Designing a minibinder against an R13L4/SHOC-2-like LRR protein

The target was a disease resistance R13L4/SHOC-2-like LRR domain-containing protein from Rotaria, possibly a single domain of it.

Target sequence: MFNSNLNWDGIPTKIKRAIETSLEHLDEHKFILNDTNIEFIDDYCWDLITCHLKQLLYMNMAHNKLKNLPSHISNLIHLKTLNLTNNHLEKLPPAIISLSHLRILKLGHNHLCSLPRSFGSLKSLEILDLTGNDLHEDSLTNDFFQLSNIYWM

Starting binder: MSRLERMIERLRELAETIPPTKGGFLALLSAHHAILEFAEKDPASRGLVAELFEEGRRLLREFIERYRAAQ

Modelled complex:
């Protein structure tokens, strides 16, 4: 249900439009904000997303300029697909391991030099794309190899 | 021998010789990604693509088993 009392003041037009589209098609459980050249999503925008789109299954923020992903992502507990391909991410928040239903994680072409501790606890993960990052031996924790059922991309 | 076939053979060789370490896994994964990138661009290999990707995935799974056994 769309809440018409939301305060949209100061929200970038592209982010507002993406939230509105998700709310108008709430039964699809999708948030699409790819190819919008966005460098930053502030805490208020994240609060709107995680408070009003709690049932999200799919989030596509590919082809932007995001440098980080805040811990708010953990509030999207039903998320199955997260696409962050072609951004500027240097690290992932530790909170990402709370996404226990995550099946598809696309992180290709970022600047990741590490993965969070306990990354191997993402037991539902089926597709993982780490192409084109800055990972090296010290970037992986020992539990990473618990991801034994991955369709490697 | 096609370029894709040569890349797969190099992947097999790497999988057989590289020690079961985190660095070894990243090297094998990187080689697998190179094969995926080539296959995406080579329409002549379309009929072989699924088998070649499955071979790379098999080698990665076997490597992970070797890594876990060595711990």

All structures and changes in binding described here were computed predictions, and none was checked by experiment.

1. The first design made the swap F25G in helix 2 of the binder, where the phenylalanine had rested against the target's F144, F145 and W152. It scored below the parent sequence (the best design so far, here the starting binder) and was dropped. The glycine variant could not be placed reliably on the target. Removing the ring probably emptied the space among three aromatic side chains, and glycine also tends to loosen a helix.

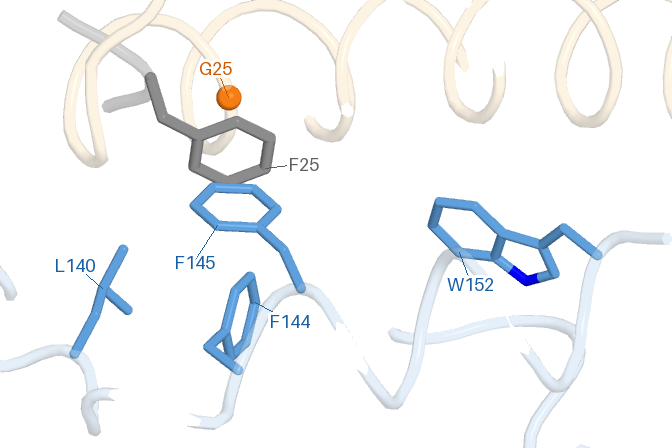
F25G beside target L140, F144, F145 and W152, with the old side chain in gray, the new residue in orange and the target's residues in blue. The close-ups each come from a single predicted structure, whose polar contacts are dashed; the text follows the consensus of the predictions, so the two can differ.

2. K22F replaced a helix 2 lysine that lay along target E137, L140, N142 and F145 and hydrogen-bonded to N142 and the L140 backbone. The modelled interface deteriorated, and the lysine was retained. No dependable binding arrangement emerged. A phenyl ring can neither donate those hydrogen bonds nor offset the charge of E137, which may explain the loss.

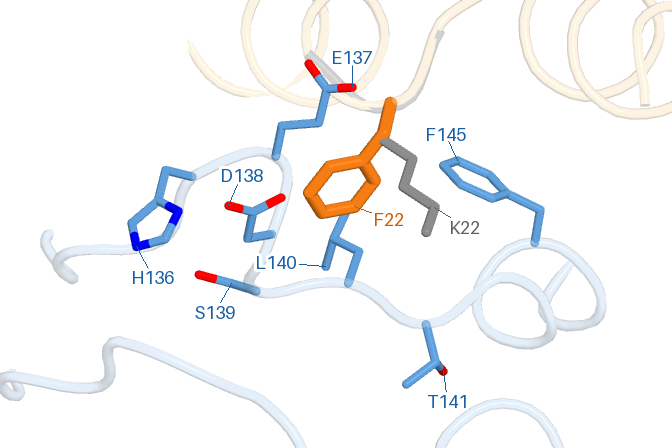
K22F, laid onto the earlier design's pose, with target H136, E137, L140, T141 and F145.

3. This design combined L26I in helix 2 with F53I and Y67F in helix 3. L26 had contacted target L135, H136 and L140, F53 had no consistent partner, and Y67 had leaned on target F145. The trio scored above the parent sequence and replaced it. I26 and F67 kept the same partners, and I53 still had none. Elsewhere, binder K22 reached target T141 and binder F25 reached target L140. The fit may have become snugger, but no individual swap could be credited.

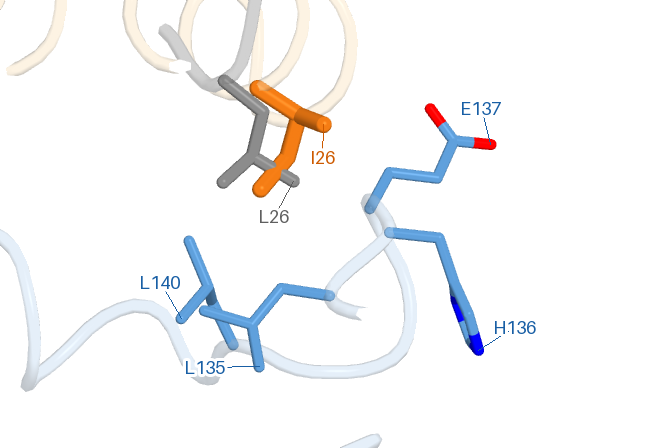
L26I beside target L135, H136, E137 and L140.

4. L36Q put a polar amide in place of a helix 2 leucine that only grazed target M153. The modelled interface was essentially unchanged, and the swap was not kept. Glutamine brushed both T131 and M153 of the target, suggesting that this position lay too near the rim for its polarity to matter much.

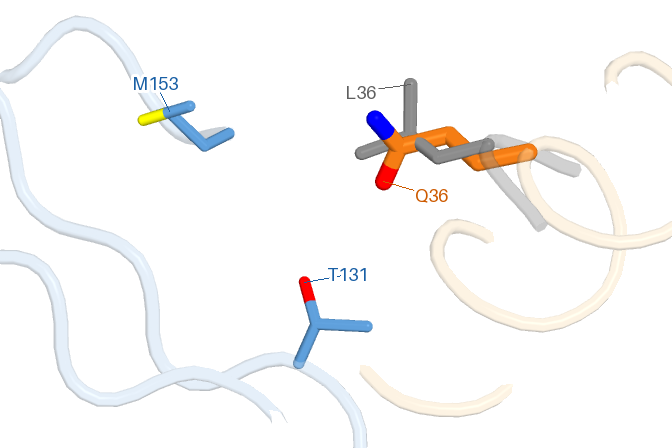
L36Q with target T131 and M153.

5. In K22L, the lysine being replaced touched target E137, L140, T141, N142 and F145, with hydrogen bonds to N142 and the L140 backbone. This design scored far below the parent sequence and was discarded. Its position on the target was uncertain. Leucine, like phenylalanine, offered a hydrophobic surface without an amino group, so the site appeared to need lysine's polar tip as well as its carbon chain.

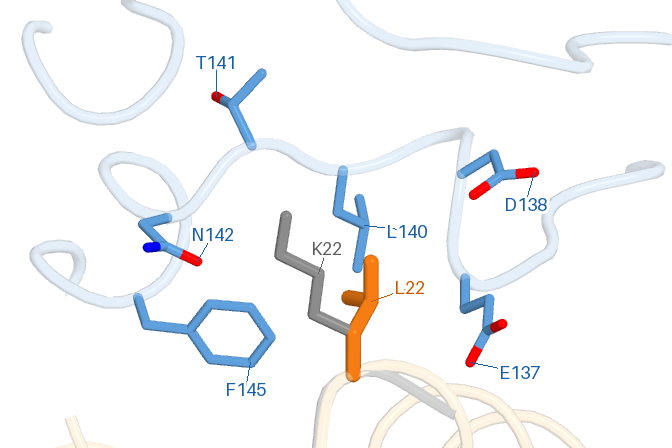
K22L, overlaid on the earlier design's pose, among target E137, D138, L140, T141, N142 and F145.

6. L60P changed a helix 3 leucine that sat against target W152. The swap was expected to hurt binding, so the parent sequence stood. Proline still met W152, but binder F25 lost target L140 and binder R57 lost W152. Proline has less reach and cannot donate a backbone hydrogen bond, so it may have both covered the tryptophan poorly and distorted the helix.

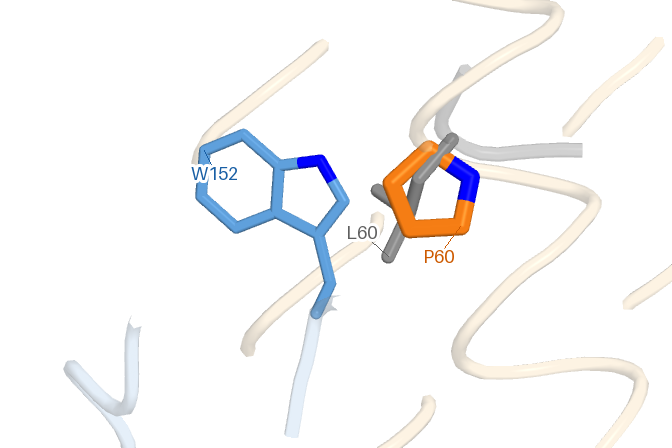
L60P next to target W152.

7. The swaps L29F, E37Q and F67H came together. In helix 2, L29 had lightly touched target W152, and E37 had skimmed target H109, T131 and G132; in helix 3, F67 had pressed on target F145. The modelled interface deteriorated, and none of the three was carried forward. The complex had no well-defined geometry. Crowding at 29, lost charge at 37 or a more polar ring at 67 could each have contributed.

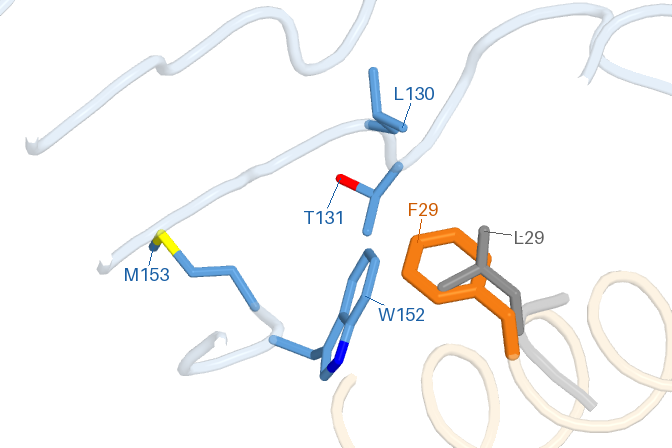
L29F near target L130, T131, W152 and M153.

8. I26L restored the original leucine where isoleucine had been in contact with target L135, H136 and L140. It scored level with the parent sequence, which kept I26. Leucine met the same three residues, while binder Q71 gained a hydrogen bond to target N142 and binder F25 lost target L140. In this background the two isomers seemed to fill the site equally well.

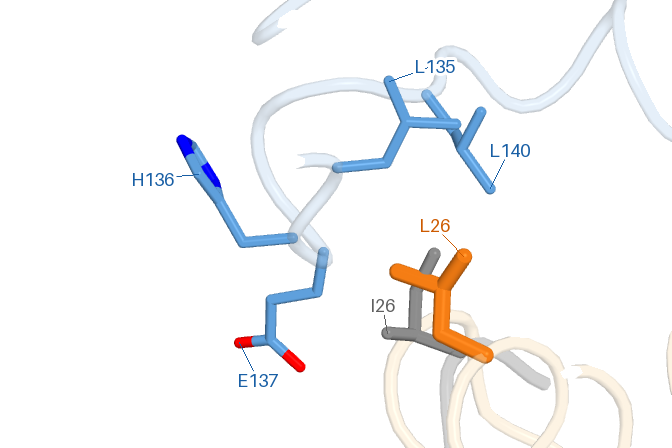
I26L against target L135, H136, E137 and L140.

9. L60A shortened the leucine lying against target W152 to a methyl group. The design scored below the parent sequence and was set aside. No trustworthy placement was found for it. Because alanine suits helices, the result pointed to a need for side-chain bulk against the tryptophan, beyond an intact backbone.

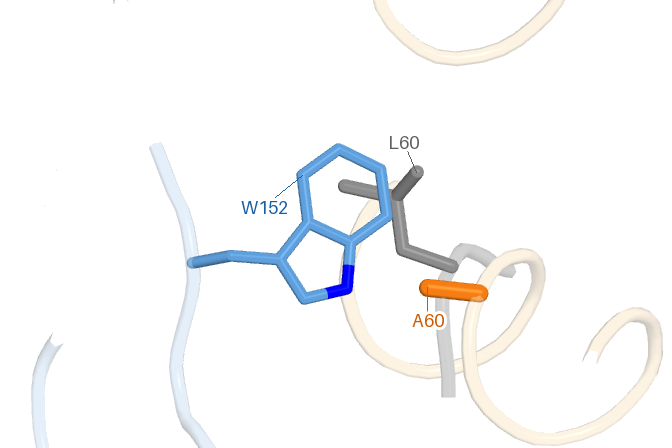
L60A facing target W152.

10. I26A made a similar truncation at the isoleucine touching target L135, H136 and L140. This was expected to hurt binding, and I26 stayed. The prediction did not settle on a clear binding mode. A methyl group was probably too short to span this largely hydrophobic stretch of target loop.

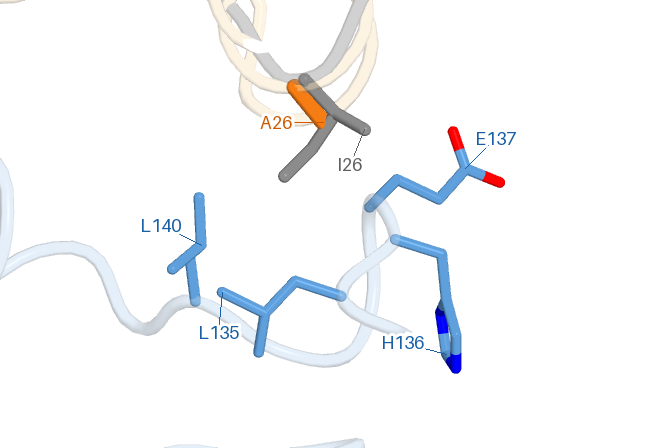
I26A with target L135, H136, E137 and L140.

11. H32R introduced a long, charged side chain in helix 2, where histidine had made only glancing contact with target W152 and M153. The modelled interface held steady, and the parent sequence was retained. Arginine hydrogen-bonded to the M153 backbone, and binder H33 gained contact and a backbone hydrogen bond with target G132, but binder I64 lost target F145. The polar gains may have been offset by that lost packing.

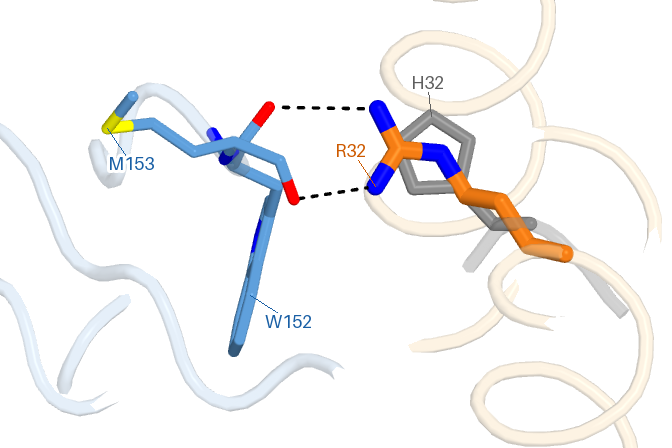
H32R beside target W152 and M153.

12. L60F exchanged the leucine on target W152 for an aromatic residue. The modelled interface improved greatly, and this design became the parent sequence. Phenylalanine kept the W152 contact, while binder R57 and I64 gave theirs up. Binder I53 now reached target M153, and binder E54 and R61 hydrogen-bonded to target Y151 and N149, respectively. The broad ring probably covered the tryptophan better and repositioned helix 3 along the target's C-terminal loop, consistent with the poorer showing of proline and alanine.

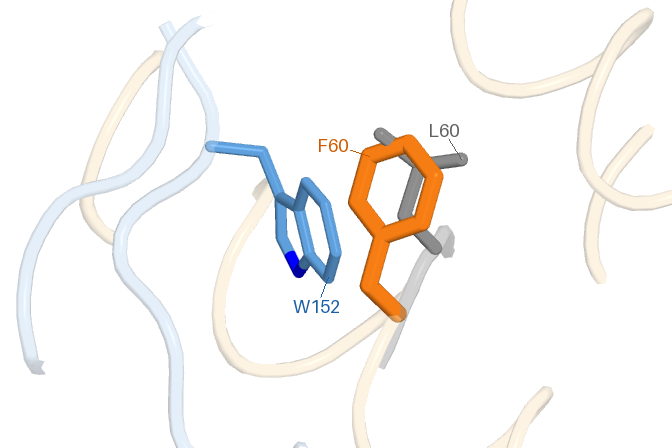
L60F alongside target W152.

13. E37L removed the charge from a helix 2 glutamate that made only marginal contact with target H109. The design scored far below the parent sequence and was not adopted. Leucine found no regular partner. Binder H33 picked up target G132, but binder L29 lost target W152, and binder L36 and I53 both lost target M153. The glutamate's own faint contact did not explain so large an effect; its charge may have helped orient the binder.

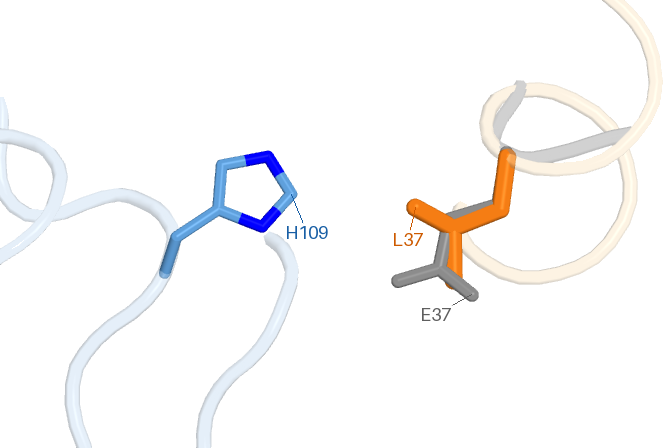
E37L near target H109, with the old binder laid onto the new pose.

14. I26V trimmed one carbon from the isoleucine that contacted target L135, H136 and L140. The modelled interface deteriorated, so the swap was rejected. Valine touched only H136, and binder K22 lost its hydrogen bond to target N142. As with alanine, the side chain was apparently too short to reach the two target leucines.

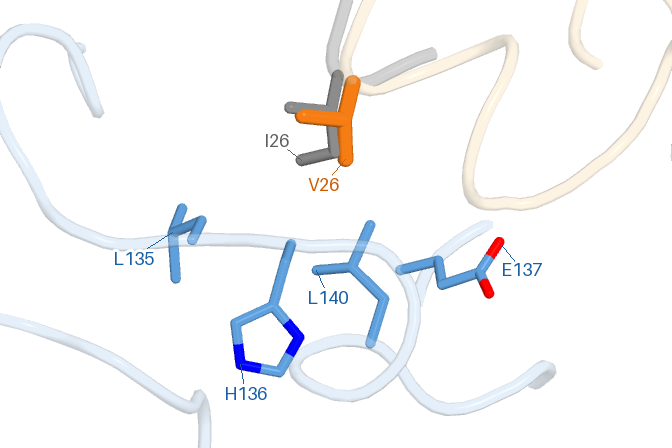
I26V beside target L135, H136, E137 and L140.

15. I26L was tried again, now with F60 present, at the isoleucine resting on target L135, H136 and L140. This time it was expected to help binding, and it entered the parent sequence. Leucine kept all three partners, while binder F25 again lost target L140. These contacts did not account for the gain, though leucine's different branching may have suited the fit produced by F60.

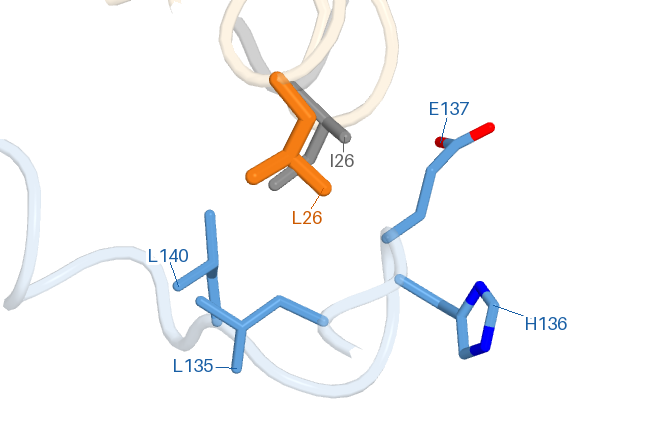
I26L shown with target L135, H136, E137 and L140.

16. This design joined F60V and F67V in helix 3 with Q71M at the binder's tail. F60 had lain against target W152 and F67 against target F145, while Q71 had just brushed target N142. It scored far below the parent sequence, and all three swaps were dropped. Both valines kept their partners, and methionine contacted N142 and F145. Binder K22, F25 and H33 gained links to target N142, L140 and T131, respectively, but binder I53 lost target Y151 and M153, and binder R57 lost target I150. Shrinking two rings plausibly loosened helix 3, although the swaps were not separated.

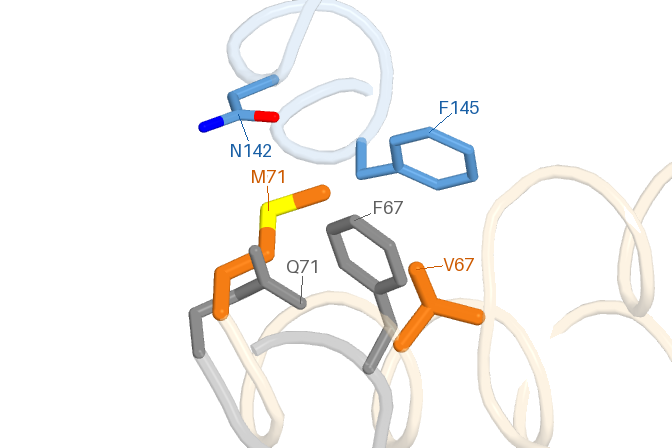
F67V and Q71M with target N142 and F145.

The best design overall was design 15, which carried F53I, L60F and Y67F, with position 26 back at its original leucine. It scored far above the starting binder, and its interface was predicted with confidence.

Final binder: MSRLERMIERLRELAETIPPTKGGFLALLSAHHAILEFAEKDPASRGLVAELIEEGRRLFREFIERFRAAQ

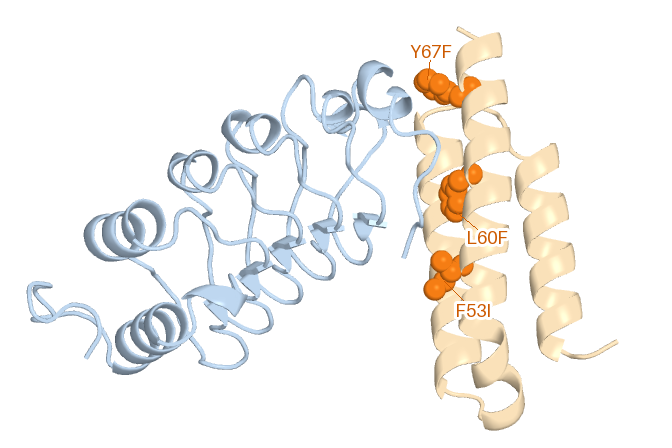
The whole final complex, with the target in pale blue, the binder in pale orange and the side chains that differ from the start as orange spheres.

The predictions favored a binder that covered the target's aromatic residues with large hydrophobic side chains. Binder F25 lay against target F144, F145 and W152, and phenylalanine at 60, also on W152, gave the largest single-swap gain. Position 26 needed enough length to span target L135, H136 and L140, with leucine preferred to isoleucine once F60 was present. Binder L29 on target W152, I53 on Y151 and M153, and I64 and F67 on F145 extended this surface, though their individual contributions were not isolated.

Around that core, the predictions favored lysine at 22, near target E137 and bonded to the L140 backbone, and glutamate over leucine at 37. Binder E54 and R57 supplied hydrogen bonds to target Y151, and binder R68 one to the F145 backbone. Positions 32 and 36 tolerated the polar swaps tried, without benefit. The changes to avoid, by these predictions, were small residues at 25, 26 or 60, proline at 60, and hydrophobic replacements for K22 or E37.